# Changing a nanobody against a SnoaL-like protein

The target was a SnoaL-like domain-containing protein from unclassified Rhodospirillaceae.

Target sequence, possibly a single domain: MAMTDRKTARTNADSTIRMIKGYLQAMEDRDLAGAASFLADDFQMHFPGDQTFHTLDELVSWGRPRYQWVKKAYEQFDFCPAGDENVVYCFGTLHGQWPDGSIFGDIRFIDRFVVRDGLLTNQKVWNDLAEVANR

Starting nanobody, numbered sequentially along the chain: EVKLVESGGGLVQPGGSLRLSCAASGSILSLFLMGWYRQTPGKQRDLVADILKNGLIEYGDSVKGRFTISRDNTKNTVYLQMNSLKPEDTAVYYCYGEENPDDDYWGQGTQVTVSS

A model of the two together, with the target as the first chain:
């Protein structure tokens, strides 16, 4: 009944993380239409190598020649409210397969998502992949 | 204002089935997320299942494989088919909905009792 304040504060963090998990699952499934339903019209993605994308098709096209496949294993989500935005840091590791067929794994990453008005507005990505790629 | 109304609770024997429904009124747009939580006396509400507007589903571990959630976006209605019910499933089941992560709504709850 009237427990909105406690439930809203806890539910806001859980709800935001649930949204991000839904987006990430849609991307892993390559359901780009489903994934796009989470995104604001002005959504931007910033990936390593000074790459900026505004659409999921751009991201997929950029990744196609770089990997046969790549997947993320998420280990931790940190919720950080910031005024009228909610920021979530997602930590984990990457694993995948290079175009030559060789396997890579245990590559650390951080995704930083920004949520405003119930939609994702920004994603920034950091990872250790350059350390492996240099050898 | 969004209002959630549950129906379909009741008494059932172990191994039986029940189907819960929850209709949302007061919003012309489909809710971002709809779902079910359950609560036993003295405990926190636990996620049973939820489903996003785009159809992506999450289940609580204890009901996975036995319960099925679905939604009809045109009716703003969520359904929970509960099969193979166990005494441990006895609880008040609450419909839950969000327009976005900052705006959530709870139904008043419906009792489900699984007993011989």
């Amino acid at each position: 009944m009237a427990m909105t304040d406690r439930k809203t504060a806890r539910t806001n963090a859980d709800s935001t993380i649930r949204m991000i998990k839904g987006y990430l699952q849609a991307m892993e499934d390559r359901d780009l239409a489903g994934a796009a339903s989470f995104l604001a019209d002005d959504f931007q993605m910033h990936f390593p190598g000074d790459q900026t994308f505004h659409t999921l098709d751009e991201l997929v096209s950029w990744g196609r020649p770089r990997y046969q496949w790549v997947k993320k294993a998420y280990e931790q989500f940190d919720f950080c409210p910031a005024g009228d935005e909610n920021v979530v840091y997602c930590f984990g590791t990457l694993h995948g397969q290079w175009p030559d067929g060789s396997i890579f794994g245990d590559i650390r990453f951080i995704d930083r998502f920004v949520v405003r008005d119930g939609l994702l507005t920004n994603q920034k990505v950091w990872n250790d992949l350059a350390e492996v790629a240099n050898r | 204002e969004v209002k959630l109304v549950e129906s379909g609770g009741g008494l059932v024997q172990p191994g039986g089935s029940l189907r819960l429904s929850c209709a949302a009124s007061g919003s012309i747009l489909s809710l971002f997320l709809m779902g079910w939580y359950r609560q036993t006396p003295g405990k926190q509400r636990d996620l049973v299942a939820d489903i996003l507007k785009n159809g992506l589903i999450e289940y609580g571990d204890s009901v996975k494989g036995r319960f099925t959630i679905s939604r009809d976006n045109t009716k703003n209605t969520v359904y929970l088919q509960m099969n193979s019910l166990k005494p441990e499933d006895t609880a008040v089941y609450y419909c839950y909905g969000e327009e976005n992560p900052d705006d959530d709504y709870w139904g008043q709850g419906t009792q489900v009792t699984v007993s011989s």

All structures were computed, and so was every verdict on whether a change strengthened, weakened or preserved binding; nothing was measured.

## The CDR loops along the target's helix

Round 1 made the change L56I in the binder's CDR2. L56 packed against the target's G22 and F38, and its backbone hydrogen-bonded to target R18. Predicted binding was about the same. I56 kept the backbone bond and the G22 contact but lay against Q25 instead of F38, apparently an even trade between similar hydrophobic side chains. The starting design remained the current lead.

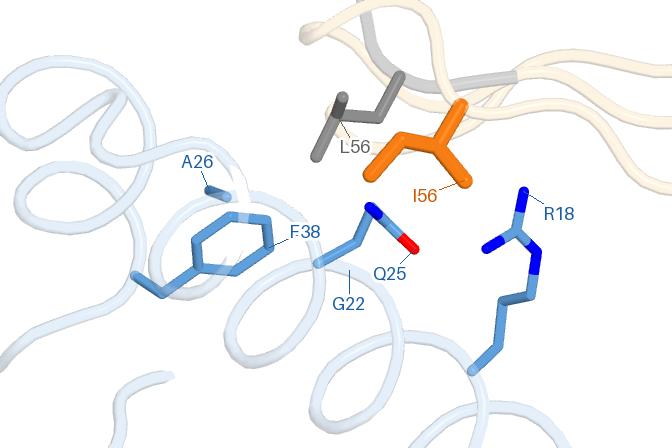
L56I beside target R18, G22, Q25 and F38, with the old side chain gray, the new one orange and target residues blue. The close-ups each come from a single predicted structure, whose polar contacts are dashed; the discussion ignores those that don't recur across predictions.

Round 2 tried L33V in CDR1, where the leucine only grazed target R18. Predicted affinity hardly moved, and the change was not kept. V33 made no lasting contact, while binder L56 picked up target Q25. The leucine probably had little to lose by being shortened.

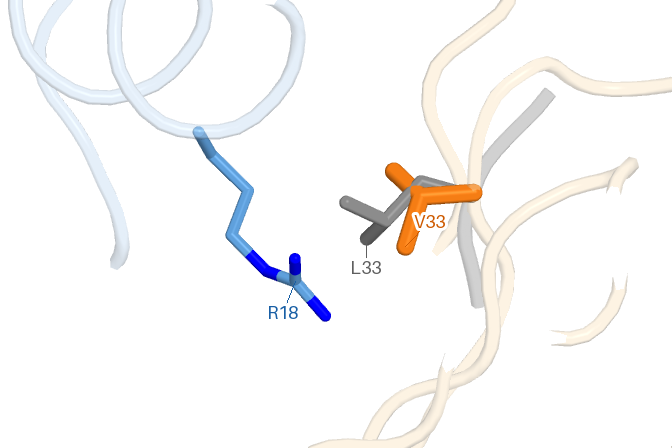
L33V with target R18.

In round 3, E98N replaced a CDR3 glutamate that hydrogen-bonded to target S15. The variant was predicted to bind about as tightly as the current lead, which stayed in place. N98 only brushed S15, while binder L33 and L52 gained packing on target R18 and G22, respectively. Either the hydrogen bond was worth little or the new packing offset its loss.

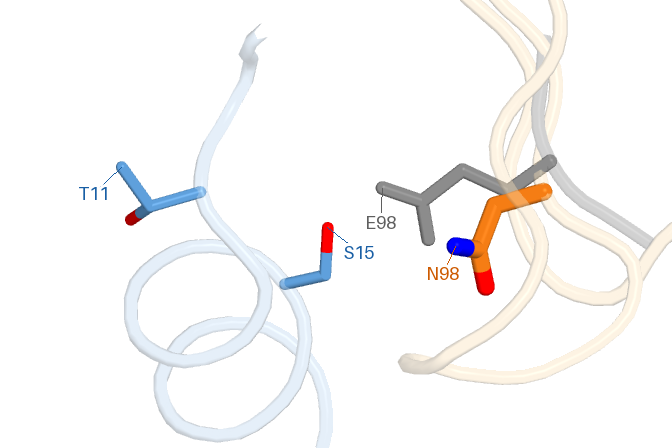
E98N with target T11 and S15.

## CDR3 and the target's N-terminal stretch

Round 4 introduced D104E at a CDR3 aspartate with no stable target contact. Predicted binding was stronger, and this became the current lead. E104 packed against target K7 and T8 and hydrogen-bonded to both the side chain and backbone of T8; binder L56 also gained contact with target Q25. Glutamate carries the same charge as aspartate on a chain one carbon longer, so the likely benefit was reach.

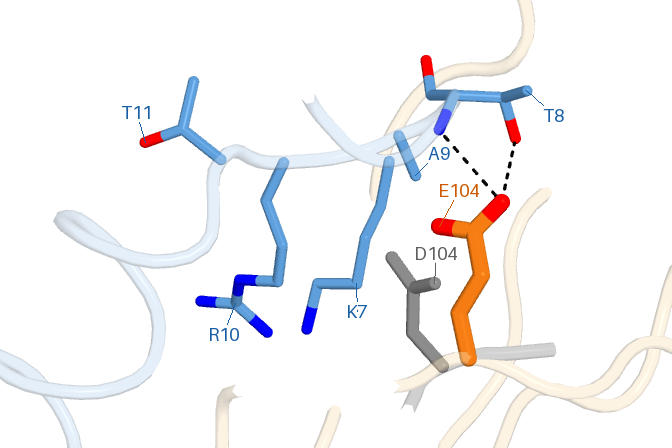
D104E beside the target stretch from K7 to T11.

Round 5 combined F32L, N100G and E104F. In CDR1, F32 had rested on target M19 and F38; in CDR3, N100 skimmed target G118 and E104 held K7 and T8. Predicted affinity was far lower, and all three changes were dropped. No reliable bound arrangement emerged. Less hydrophobic cover, a more flexible loop and lost hydrogen bonds were all plausible causes, but could not be separated.

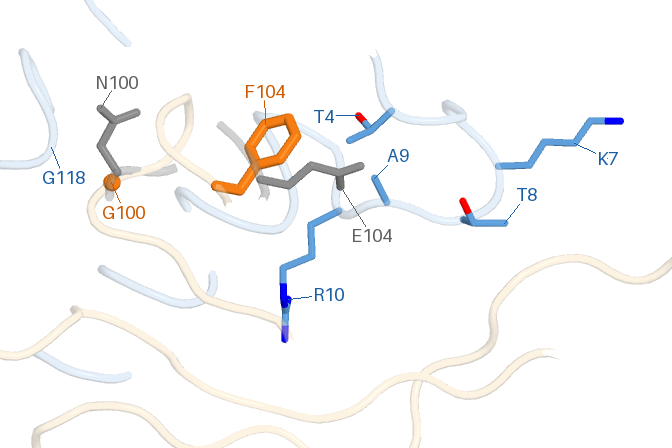
E104F and N100G with target K7, T8 and G118 among the residues shown.

## The surface around target R18 and G22

Round 6 brought together L33W, L56F and I57F. Binder L33 lightly touched target R10 and R18, and I57 in CDR2 grazed R18. L56 packed on R18, G22 and Q25 and kept its backbone bond to R18. This variant was predicted to bind far more weakly and was set aside. It could not be placed on the target with confidence. Three larger aromatic side chains may have crowded the interface, though none could be blamed individually.

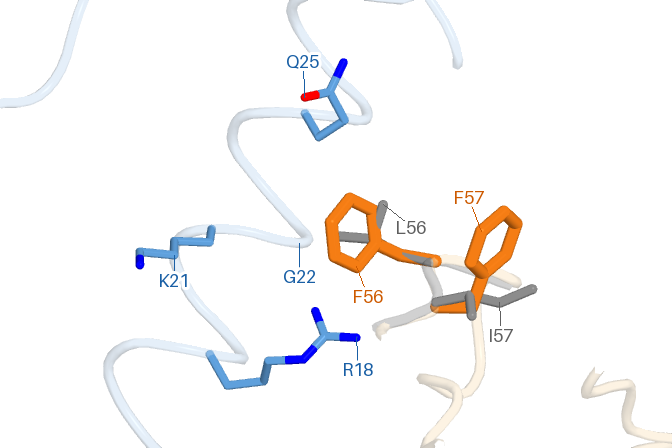
L56F and I57F, laid onto the earlier design's pose, with target R18, K21, G22 and Q25.

Round 7 tested L56F alone, replacing the same leucine over target R18, G22 and Q25. Predicted affinity was higher, and F56 joined E104 in the current lead. The phenylalanine retained the backbone bond to R18 and packed on G22 and Q25. It found no new partner, so the contacts alone did not explain the gain. Glycine has no side chain, however, and a flat ring may have covered the exposed helix at G22 better than leucine or isoleucine. The result also suggested that round 6 had suffered from L33W, I57F or the combination.

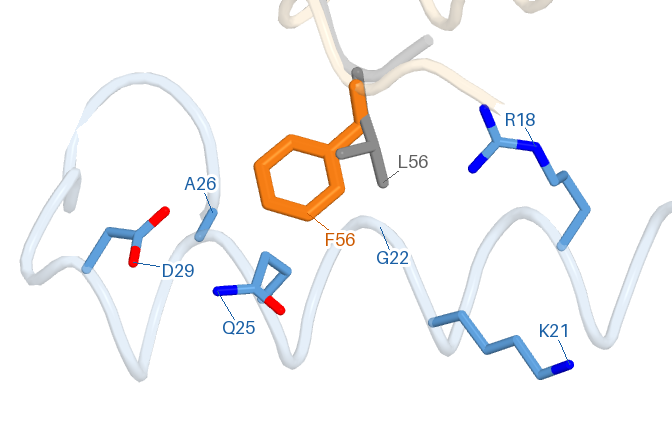
L56F with target R18, K21, G22, Q25, A26 and D29.

## The target's arginines and their surroundings

Round 8 made the change D50Q in CDR2, where the aspartate formed salt bridges with target R10 and R18. Predicted binding fell sharply, leaving the current lead unchanged. The variant had no dependable pose. Glutamine can hydrogen-bond but is neutral, so the likely cost was removing a negative charge shared by the positive arginines.

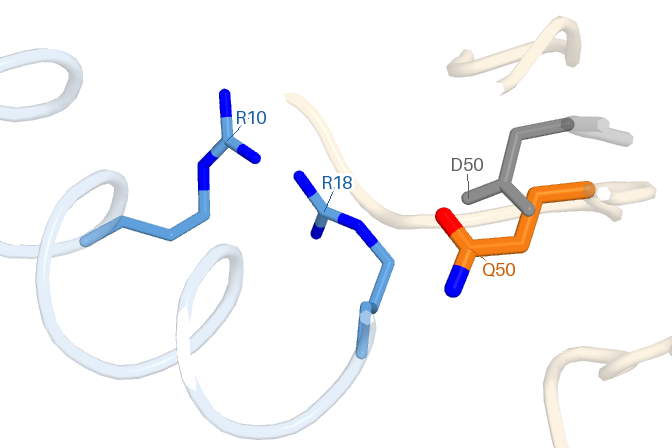
D50Q with target R10 and R18.

Round 9 combined M34V, L52D and E98A. M34 in CDR1 had no steady contact, and L52 in CDR2 packed on target R18 and F38. E98 by then formed a salt bridge with target K7 as well as its hydrogen bond to S15. The variant was predicted to bind more tightly, and all three changes entered the current lead.

D52 formed a salt bridge with R18, while V34 and A98 made no lasting contact. Binder L33 and D50 gained packing on R18, and binder N54 gained a hydrogen bond to the backbone of target G34. Packing was lost between N54 and target F38, and between E104 and target T8. Another acid beside R18 was an attractive explanation, but no change had been tested alone, so the credit belonged to the set.

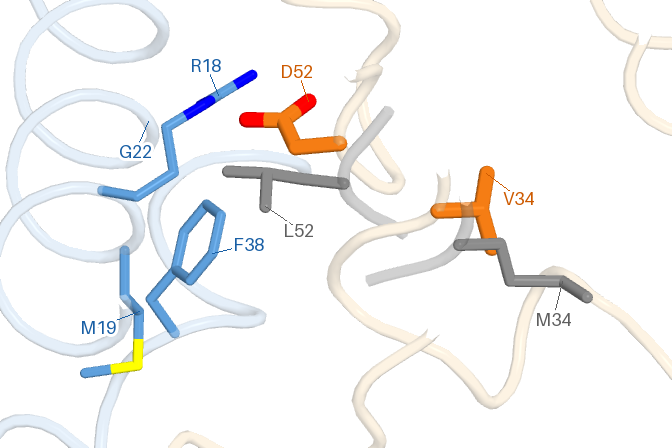
L52D and M34V with target R18, M19, G22 and F38.

Round 10 tried L33T, F56R and N100P. Binder L33 packed on target R18 and N100 on target G118, while F56 covered R18, K21, G22 and Q25 and bonded to R18 through its backbone. Predicted affinity dropped steeply, and the set was discarded. No trustworthy complex was obtained. An arginine beside the target's R18 and K21 might have been repelled, but proline could equally have distorted CDR3, or threonine weakened the packing.

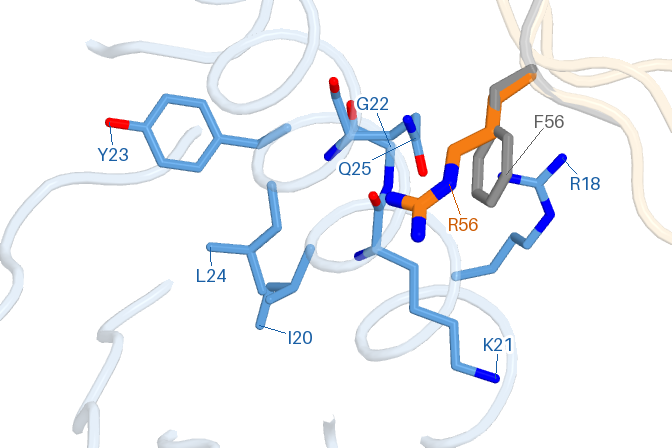
F56R, laid onto the earlier design's pose, with target R18 and the stretch from I20 to Q25.

In round 11, D52E lengthened an aspartate that was salt-bridged to target R18. Predicted binding was much weaker, so D52 stayed. The variant's position on the target was uncertain. Because the charge was preserved, fit was the likelier problem: aspartate and the original leucine branch at the same point, whereas glutamate extends farther before branching.

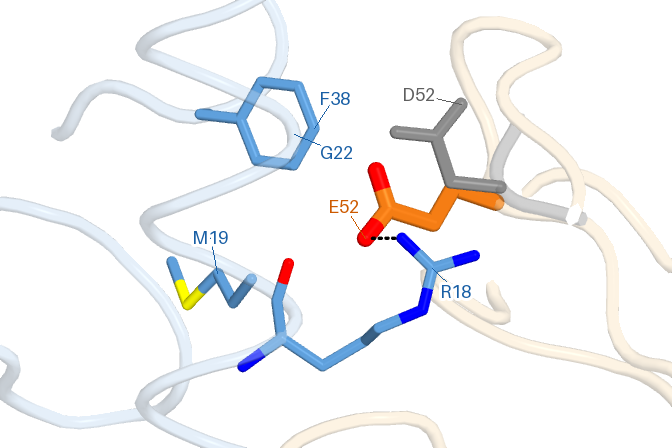
D52E with target R18, M19, G22 and F38.

## Acidic side chains near target S15, R10 and R18

Round 12 applied E104D, restoring the starting residue. In the current lead, E104 now hydrogen-bonded to target S15. The variant was predicted to bind far more weakly, and the glutamate was retained. No convincing pose was found. As in round 4, the longer acid was favored, probably for its reach. Yet the starting design had adopted a pose with D104, suggesting that the intervening changes, perhaps the removal of E98 from S15, had increased reliance on this position.

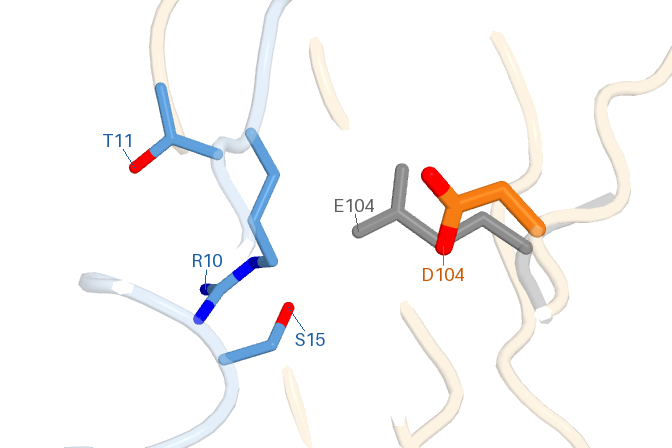
E104D, laid onto the earlier design's pose, with target R10, T11 and S15.

Round 13 tested D50S. The aspartate bridged target R10 and R18 and also packed against R18. Predicted affinity was far lower, and the current lead stood. S50 made only glancing contact with R18, and binder Y96 lost its hydrogen bond to target S15. New contacts from binder Q44 to target R10, and from E104 to target T11, evidently did not compensate. Since both a longer and a shorter neutral residue had fared badly, charge was probably what position 50 supplied.

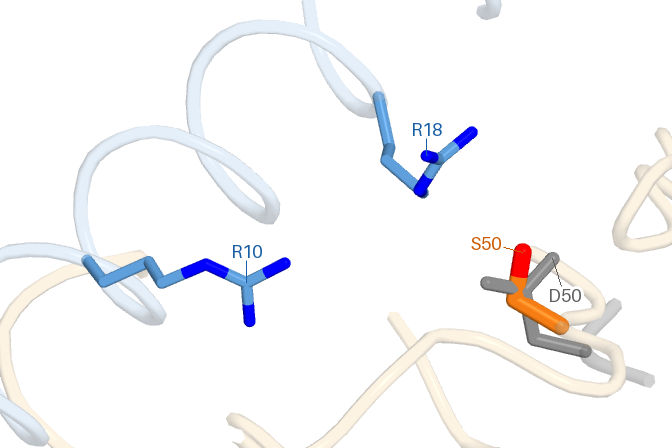
D50S with target R10 and R18.

Round 14 made the change D52G, removing the side chain that paired with target R18. Predicted binding weakened greatly, and the change was not adopted. The modelling settled on no reliable placement. Glycine offered neither aspartate's salt bridge nor leucine's packing, and may have loosened CDR2. Taken with round 11, this pointed to a need for a side chain of the appropriate size.

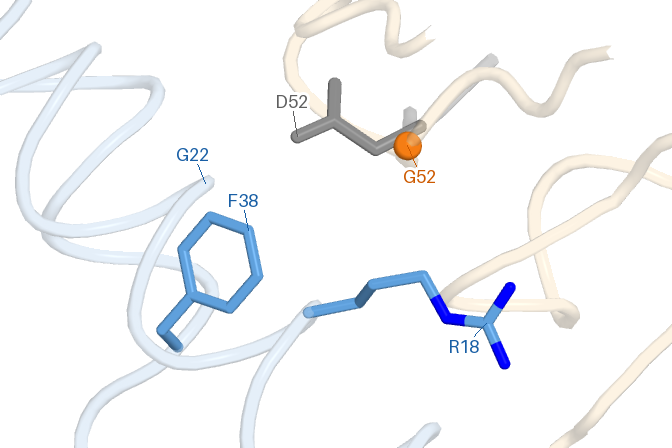
D52G with target R18, G22 and F38.

## The flanks of the interface

Round 15 combined K53L, I57Q and E58Y in CDR2. K53 packed on target S37 and F38 and hydrogen-bonded to the S37 backbone. I57 grazed target R18, while E58 packed on R18 and formed salt bridges with it and K21. Predicted affinity was much lower, so none was carried forward. The complex could not be modelled confidently. Losing another acid beside R18 may have mattered, although the other changes could also have contributed.

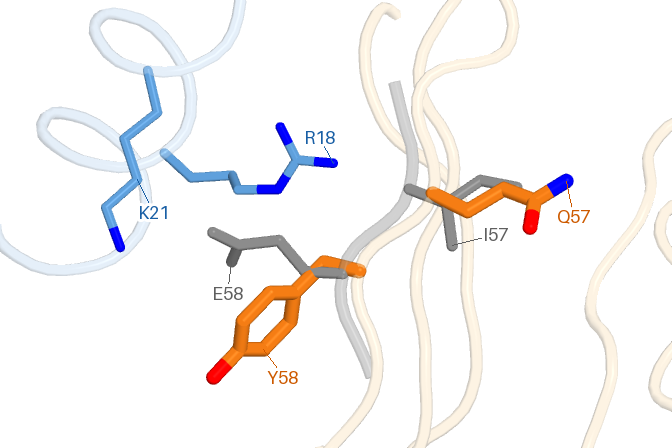
E58Y and I57Q, laid onto the earlier design's pose, with target R18 and K21.

In round 16, P101T replaced a CDR3 proline that lay against target S15, T16 and M19. The variant was predicted to bind more weakly, and proline stayed. T101 still packed on S15 and T16 and made a backbone hydrogen bond to target N12, but lost M19. Binder Y96 also lost its bond to S15, and N100 its packing on target G118. The proline ring probably both supplied a nonpolar surface and held the loop in shape.

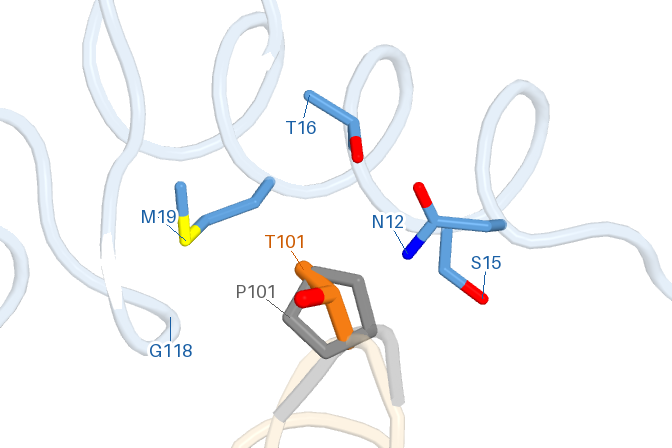
P101T with target N12, S15, T16, M19 and G118.

Round 17 joined N54G, F56Y and E58P. Binder N54 packed on target G34 and hydrogen-bonded to its backbone. F56 covered target R18, K21, G22 and Q25, and E58 paired with R18 and K21. Predicted binding was far weaker, and the current lead was kept. No credible pose resulted. Glycine and proline could have reshaped CDR2 while removing polar contacts, so the round said little about tyrosine by itself.

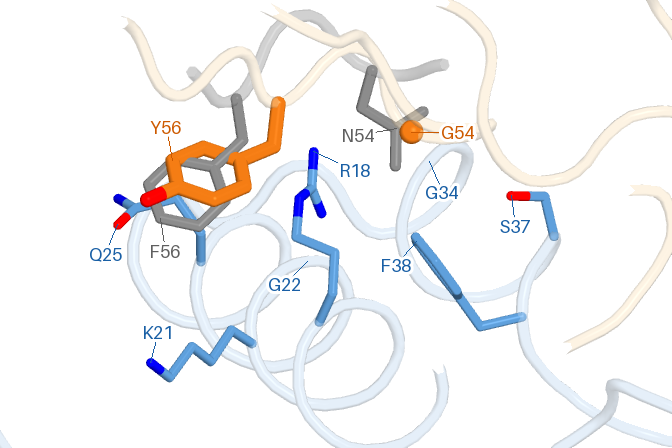
F56Y and N54G with target R18, K21, G22, Q25, G34, S37 and F38.

## The whole interface

The best design was the one from round 9, carrying M34V, L52D, L56F, E98A and D104E. It had a confidently modelled interface and was predicted to bind far more tightly than the starting nanobody.

Final sequence: EVKLVESGGGLVQPGGSLRLSCAASGSILSLFLVGWYRQTPGKQRDLVADIDKNGFIEYGDSVKGRFTISRDNTKNTVYLQMNSLKPEDTAVYYCYGAENPDDEYWGQGTQVTVSS

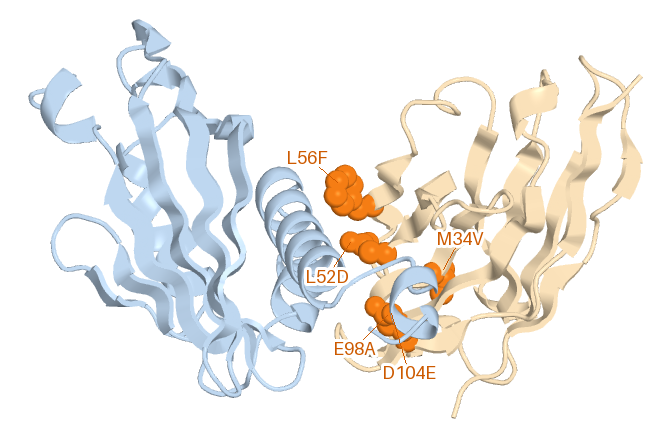
The final complex, with the target pale blue, the binder pale orange and side chains that differ from the start as orange spheres.

The predictions favor a binder that surrounds target R18 with acidic side chains. Binder D50 pairs with R10 and R18, D52 with R18, and E58 with R18 and K21. The evidence is clearest for aspartate at 50 and 52, since E58 was only changed in groups. Position 104 favors the longer glutamate, which reaches target S15.

Around these charges, the predictions favor close nonpolar packing: phenylalanine at binder 56 over target G22 and Q25, and proline at 101 against S15, T16 and M19. Other modelled contacts were not isolated by single changes. Binder F32 rests on target M19, K53 and N54 bond to the backbone at target S37 and G34, and D102 bonds to target N12. Binder Y37 and Y96 meet target R10, and framework W106 lies on target A9.

Valine at binder 33 and asparagine at 98 made little predicted difference in the starting design. The changes to avoid, by these predictions, are neutralizing D50, lengthening or removing the D52 side chain, shortening E104 and replacing P101 with threonine. Keeping the charge was not enough at 52 or 104, where side-chain length also mattered.